Editing a nanobody against a transposase

The target is a transposase, possibly just one domain of it: MSKRHILKEVNAKSMCGMEIVVEQIFENIFEKNLASSEIQQNWLPLSKIVISDKVINLDQDNSFAHPRTGKVFKVLNS

The starting binder is a 113-residue nanobody: DVQLQASGGGSVQAGGSLRLSCVASQNILLFEGLGWYRQVPGSQRERVALIINGLFLIAGSVEGRFTISRDNAKNSIYLQMNNLKPEDSAVYYCRAKRGGDYWGQGTQVTVSS

Predicted starting complex, target first:
């Protein structure tokens, strides 16, 4: 019943090109593969990251302000 | 002021299971975060599990093998470790956060091939 969550490392980049690694929360989902009719387990990225044991919400463009420095980063979709 | 007592470590063969327990001296609902970390000598501590904001989070590297849980009545958190591998060998620490950090004294997990 309960959905499972994991932390995965993802890259984030500032406007000046600085890259850092942060942990994003992913949620386990089950999707039906219409071609095979099989149910497949996938991991869906949530708009939430964890820095220094704080949950930080991403805005609509996947950006956040770093809690220590205030610098804005955008999580990369790769 | 806050004390954490970790236990449940030991030696086990690869593929085996262990359950770590951590008992807090205060009500665990007062903490912002509760988690399990591990450390191999010469390396920094690595977070393997975290309970925060009602979410139960597992590091991707141990997903499918480790589970974190909480028993509020016993002021305890647990780490269930299944299908253990030699690379899981480390000292495991529980951690509680409320403003500052509070650490347990660690429990050794040794996985032999």

The site is mostly strand. The backbone of binder Ile58 and Gly60 hydrogen-bonds to that of target His5 and Leu7, while CDR2 side chains cover these residues and target Ile25 and Val55. In the binder's framework, Arg47 forms salt bridges with target Glu23 and Asp53, and Glu63 with target Arg4. CDR3 reaches the target loop carrying Ser52 and Asp53.

Numbering is sequential along each chain, with no antibody scheme, and all edits are in the binder. The structures are predictions, and every binding outcome is inferred from them without any measurement.

The first design makes Leu57→His and Arg95→Leu. In CDR2, Leu57 rests on target His5, Leu7 and Ile25, and in CDR3, Arg95 forms a salt bridge with target Asp53. The prediction flags a large affinity loss, and no reliable binding mode emerges. Putting a polar ring on a greasy patch while removing a charge pair could hurt at both places.

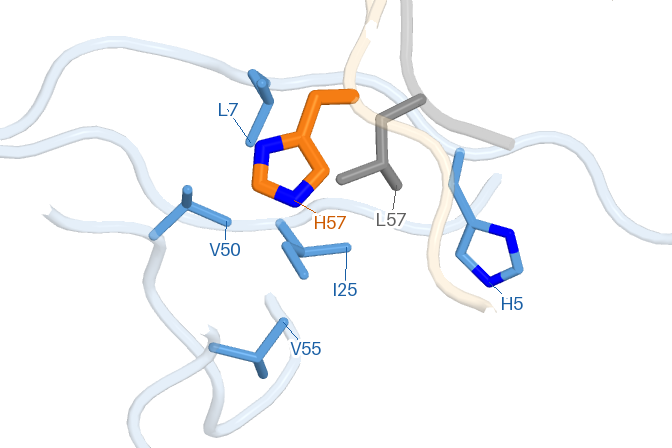
Leu57→His, overlaid on the parent's pose near target His5, Leu7 and Ile25, with the old side chain gray, the new one orange and target residues blue. Here and below, any dashes link polar atoms that lie close in one sampled model; the text counts only contacts that most of the models share.

Next come Asn53→Asp and Leu55→Phe, both in CDR2. Asn53 lies against target Val55, and Leu55 only grazes target His5 and Ile25. Predicted binding comes out stronger, and this becomes the parent sequence. Binder Asp53 keeps the old contact, while Phe55 settles against target His5, Ile25, Leu46 and Lys48. The ring probably covers surface that leucine cannot reach.

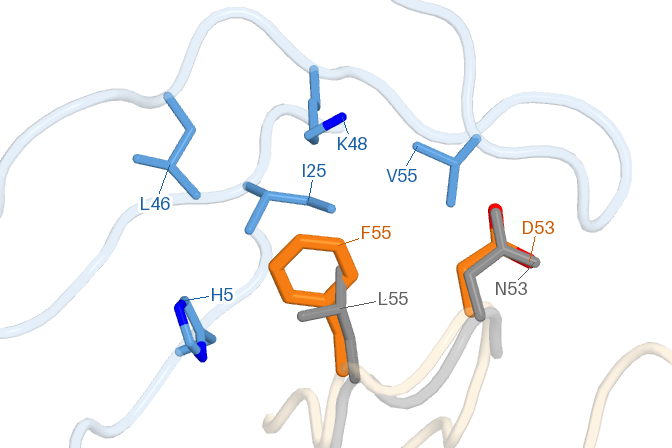
Leu55→Phe and Asn53→Asp, with target His5, Ile25, Leu46, Lys48 and Val55.

Ile52→Leu and Phe55→Val alter that ring and a CDR2 isoleucine lying along target Asp53, Lys54 and Val55. Modelled affinity falls steeply. There is no trustworthy pose to inspect, though valine is plausibly too short to replace the ring.

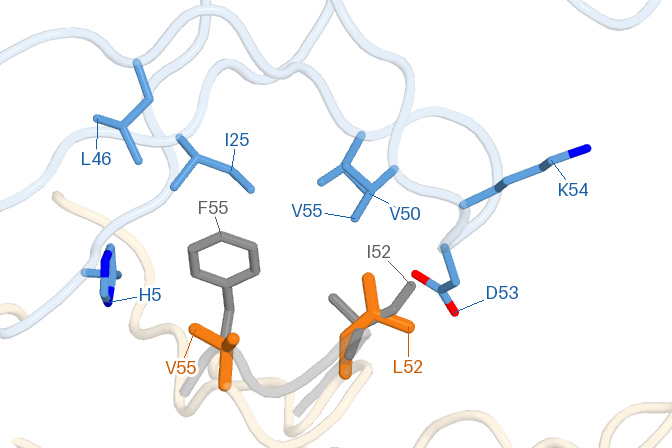
Ile52→Leu and Phe55→Val, near target His5, Ile25, Asp53 and Val55.

Another design combines Phe55→Asn, Leu57→Phe and Ala59→Val. Phe55 and Leu57 share target His5 and Ile25, and Ala59 brushes target Leu7. The combination is predicted to be strongly affinity-reducing. Phe57 keeps leucine's partners and Val59 makes only glancing contact, but Asn55 has no stable partner, and binder Asp53 leaves target Val55. Losing the ring at 55 likely outweighs new packing by binder Leu50 and Ile52.

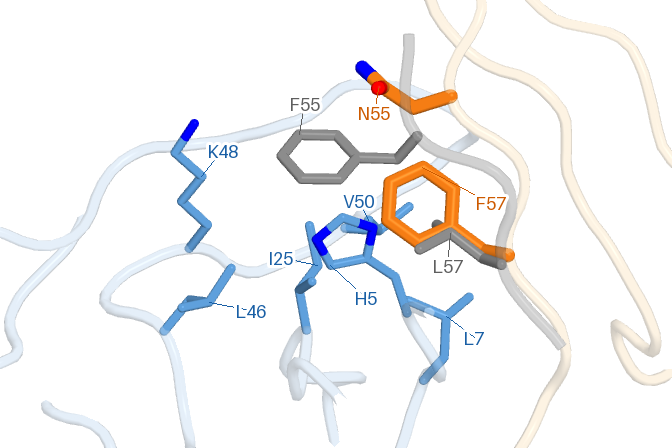
Leu57→Phe and Phe55→Asn, near target His5, Leu7, Ile25 and Leu46.

Phe55→Leu restores the original residue at the ring's patch, while Lys97→Glu reverses a CDR3 charge that skims target Ser52 and Asp53. The prediction points to an affinity loss. Leu55 holds only target His5, Glu97 hardly reaches target Lys54, and binder Ile52 comes off target Asp53. This supports the ring's value, although an acid near target Asp53 may also cost something.

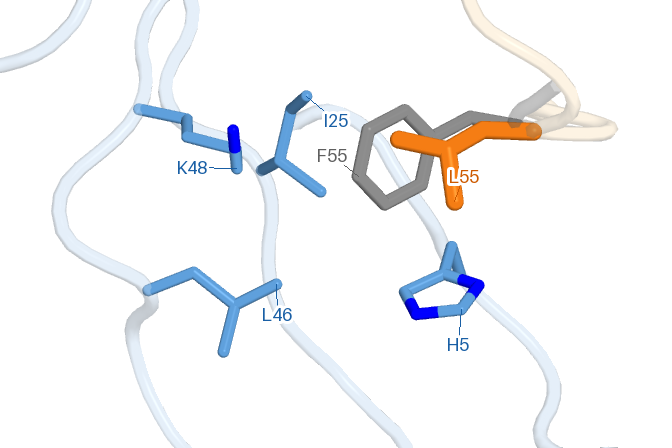
Phe55→Leu, with target His5, Ile25, Leu46 and Lys48.

Asp53→Trp and Arg95→Asn replace the binder's contact with target Val55 and its CDR3 salt bridge to target Asp53. Computed binding comes out far weaker than for the parent sequence, with no dependable placement. Either the added bulk or the missing charge could be responsible.

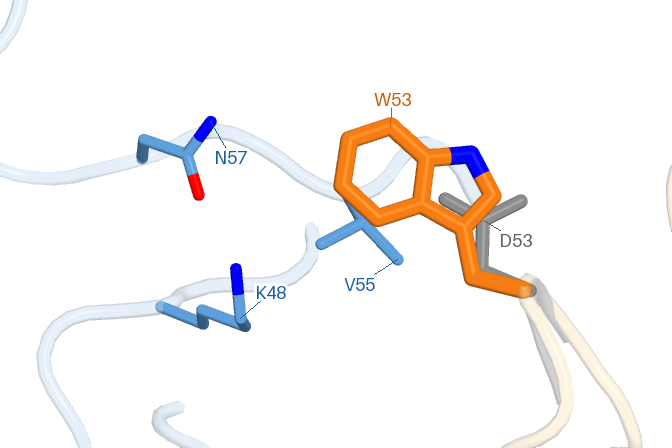
Binder Asp53→Trp, with target Lys48, Val55 and Asn57.

Ile52→Tyr, Phe55→Tyr and Leu57→Thr together change the packing along target Asp53 to Val55 and around target His5 and Ile25. Expected affinity drops sharply, and the complex cannot be modelled with confidence. Each edit adds a hydroxyl to largely nonpolar packing, which may be costly, but none can be singled out.

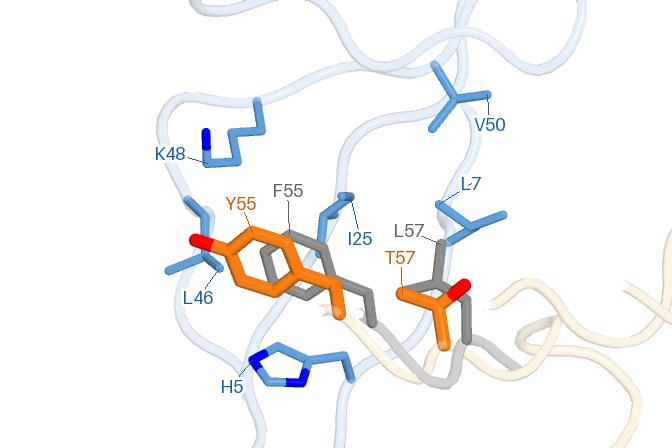
Phe55→Tyr and Leu57→Thr, near target His5, Leu7, Ile25 and Leu46.

Leu57→Met and Arg95→Tyr revisit the leucine over target Leu7 and the arginine paired with target Asp53. This variant is modelled as affinity-reducing. Met57 keeps the same partners, and Tyr95 both touches and hydrogen-bonds to target Asp53. A neutral hydrogen bond may be worth less than the salt bridge, and flexible methionine may cost more to hold still.

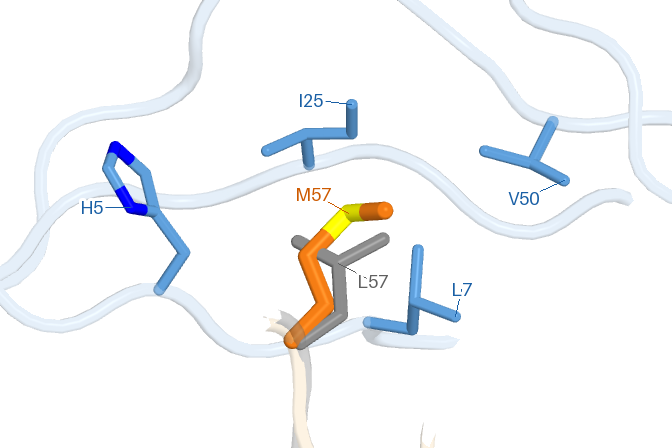
Leu57→Met, with target His5, Leu7, Ile25 and Val50.

The next design makes Ile52→Ala, Asp53→Phe and Arg95→Trp, replacing two residues that touch target Val55 and the same bridging arginine. The prediction suggests little change in affinity, so the parent sequence stays. Ala52 and Trp95 make no lasting contact, but Phe53 spreads over target Val50, Asp53 and Val55. Binder Lys97 now pairs with target Asp53, which binder Arg47 leaves for target Leu7 and the Ser52 backbone. The gains apparently offset the losses.

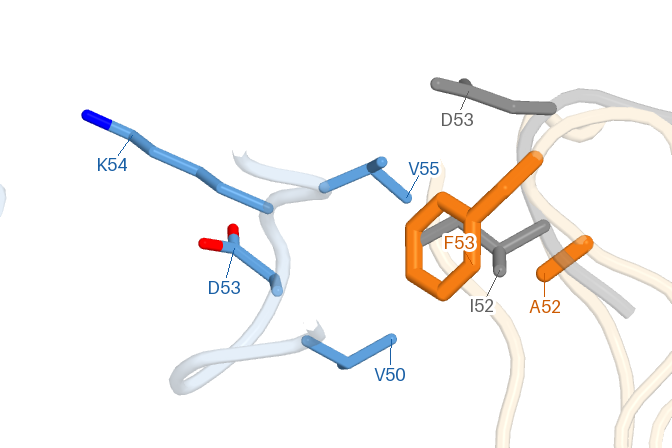
Binder Asp53→Phe and Ile52→Ala, with target Val50, Asp53, Lys54 and Val55.

Ile52→Val trims the residue along target Asp53 to Val55, and Asp101→Ala removes a CDR3 acid with no regular target contact. Predicted binding comes out stronger, and both edits enter the parent sequence. Val52 touches just target Val55 here, and Ala101 stays clear of the interface. The contacts do not explain the gain.

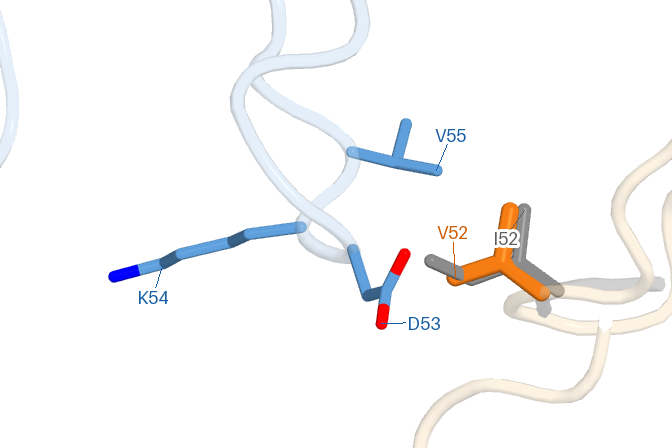
Ile52→Val, with target Asp53, Lys54 and Val55.

Val52→Tyr and Leu57→Ile follow, changing the residues on target Val55 and on target His5, Leu7 and Ile25. Computed affinity plunges, leaving no convincing pose. Tyrosine may be too large, or isoleucine's branch near the backbone may fit poorly.

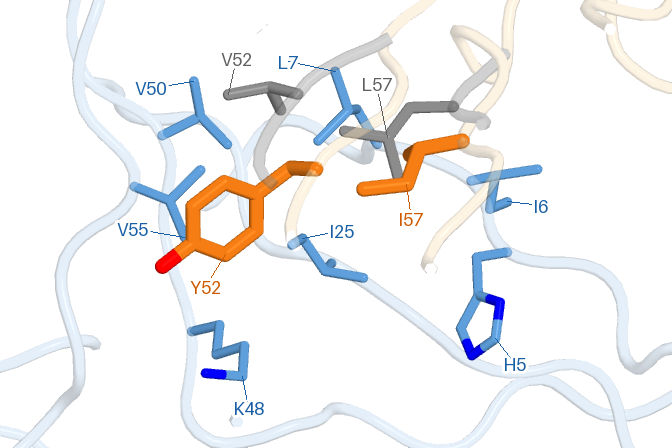
Leu57→Ile and Val52→Tyr, near target His5, Leu7, Ile25 and Val55.

Gly33→Ser, in CDR1, comes with Asp53→Ala and Phe55→Trp. Gly33 scarcely meets target Asp53, binder Asp53 sits on target Val55, and Phe55 now covers target His5, Ile25 and Lys48. The set is predicted to be affinity-enhancing and becomes the parent sequence. Ser33 hydrogen-bonds to target Asp53, Trp55 also takes in target Leu46, and Ala53 largely withdraws from target Val55. Both the added hydroxyl and the broader ring could contribute.

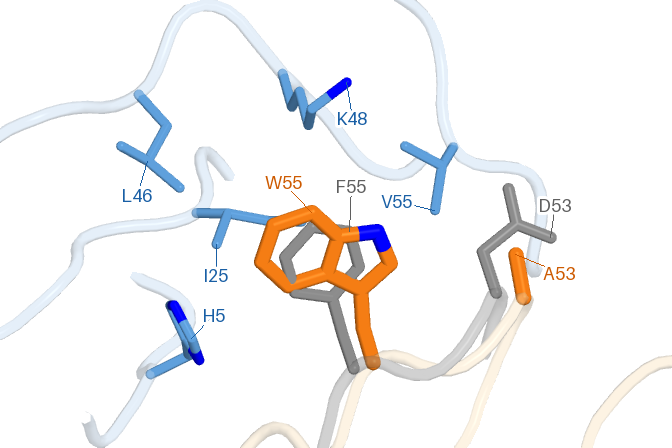
Phe55→Trp and Asp53→Ala, with target His5, Ile25, Leu46, Lys48 and Val55.

Phe56→Val and Leu57→Met change a ring that just brushes target His5 and the leucine over target Leu7. The prediction flags a large loss of affinity. Both positions keep their contacts, though binder Val52 loses target Val55. A subtle shift of CDR2 is possible, but the contacts hardly account for so large an effect.

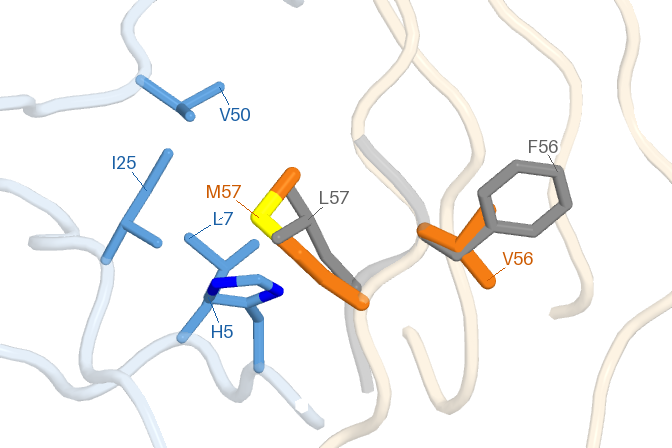
Leu57→Met and Phe56→Val, with target His5, Leu7, Ile25 and Val50.

Phe56→His and Ile58→Phe alter the same lightly engaged ring and a residue whose backbone pairs with target His5 and Leu7. Modelled binding comes out about equal, and the parent sequence is kept. His56 still grazes target His5, and the backbone bonds survive, although binder Leu57 loses that histidine. Position 58 probably tolerates the swap because it binds through its main chain.

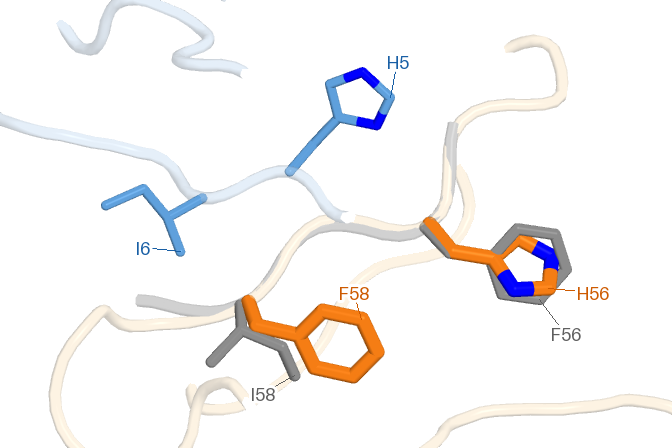
Ile58→Phe and Phe56→His, with target His5 and Ile6.

Ser33→Leu, Leu57→Pro and Arg95→Tyr replace two polar partners of target Asp53 and the leucine over target Leu7. Predicted affinity falls a long way. Pro57 retains the packing and adds target Ile6, but Leu33 cannot offer serine's hydrogen bond, and Tyr95 offers only an uncharged one. Binder Trp55 loses target Ile25, and binder Lys97 loses the target Ser52 backbone. Extra packing by binder Arg47 and Leu50 seemingly cannot compensate.

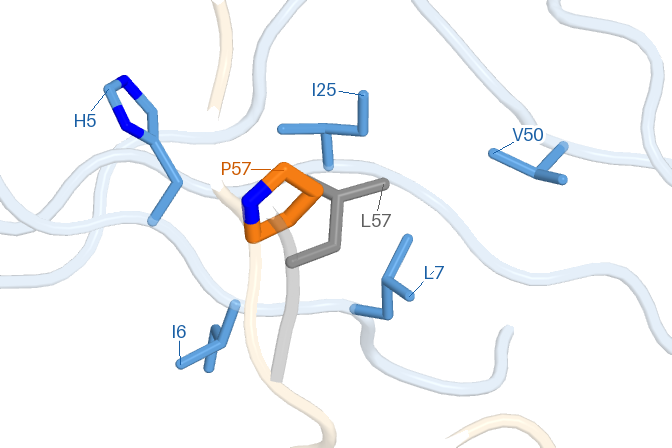
Leu57→Pro, near target His5, Ile6, Leu7 and Ile25.

Leu50→Lys, Leu57→Gly and Ala59→Glu all surround target Leu7, which Leu57 contacts fully and the other two only lightly. The variant is computed to be strongly affinity-reducing, with no credible pose. Stripping away a nonpolar side chain and adding charges beside it probably suits this hydrophobic patch badly.

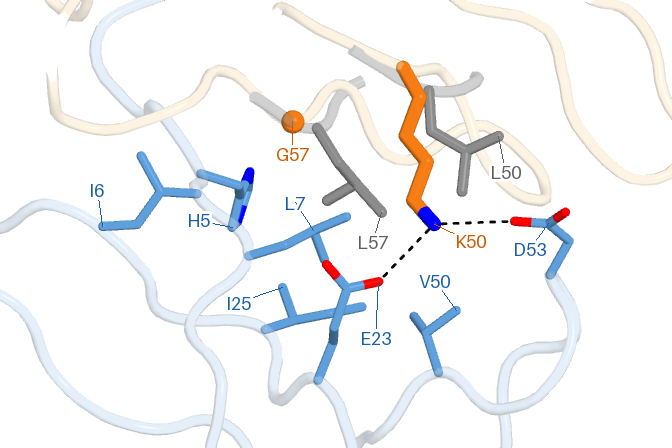
Leu57→Gly and Leu50→Lys, near target Leu7, Glu23, Ile25, Val50 and Asp53.

The best design carries Gly33→Ser, Ile52→Val, Asn53→Ala, Leu55→Trp and Asp101→Ala. Its interface is confidently modelled, and its predicted binding is far better than that of the starting nanobody.

Its sequence is: DVQLQASGGGSVQAGGSLRLSCVASQNILLFESLGWYRQVPGSQRERVALIVAGWFLIAGSVEGRFTISRDNAKNSIYLQMNNLKPEDSAVYYCRAKRGGAYWGQGTQVTVSS

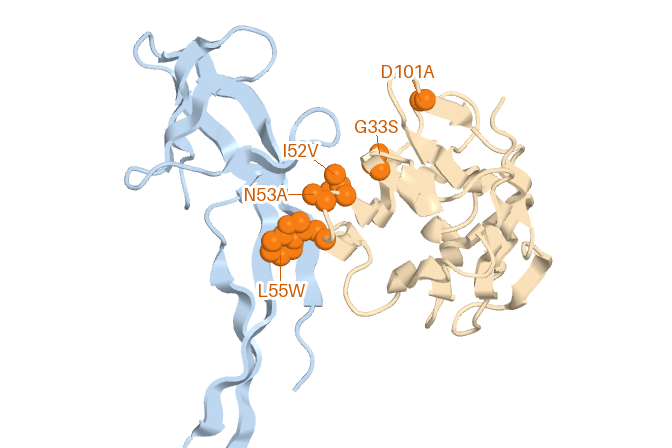
The final complex, with the target pale blue, the binder pale orange and side chains that differ from the start as orange spheres.

The predictions favor a binder that pairs its backbone at 58 and 60 with target His5 and Leu7, then covers the neighboring hydrophobic surface. That means a broad aromatic ring at binder 55, tryptophan or phenylalanine, and leucine at 57. Every design replacing that leucine fares worse, although no edit here is tested alone. A modest nonpolar residue such as valine suits binder 52, while 53 accepts quite different side chains.

Around this core, the predictions favor hydrogen-bond donors and positive charge facing target Asp53 and its loop, supplied by binder Ser33, Arg47, Arg95 and Lys97, with binder Glu63 paired to target Arg4. Arg95 is replaced without predicted cost only when Lys97 takes up the salt bridge and new packing appears. The models argue against short side chains at binder 55, tyrosine at 52, new charges around target Leu7, and leaving target Asp53 short of polar partners.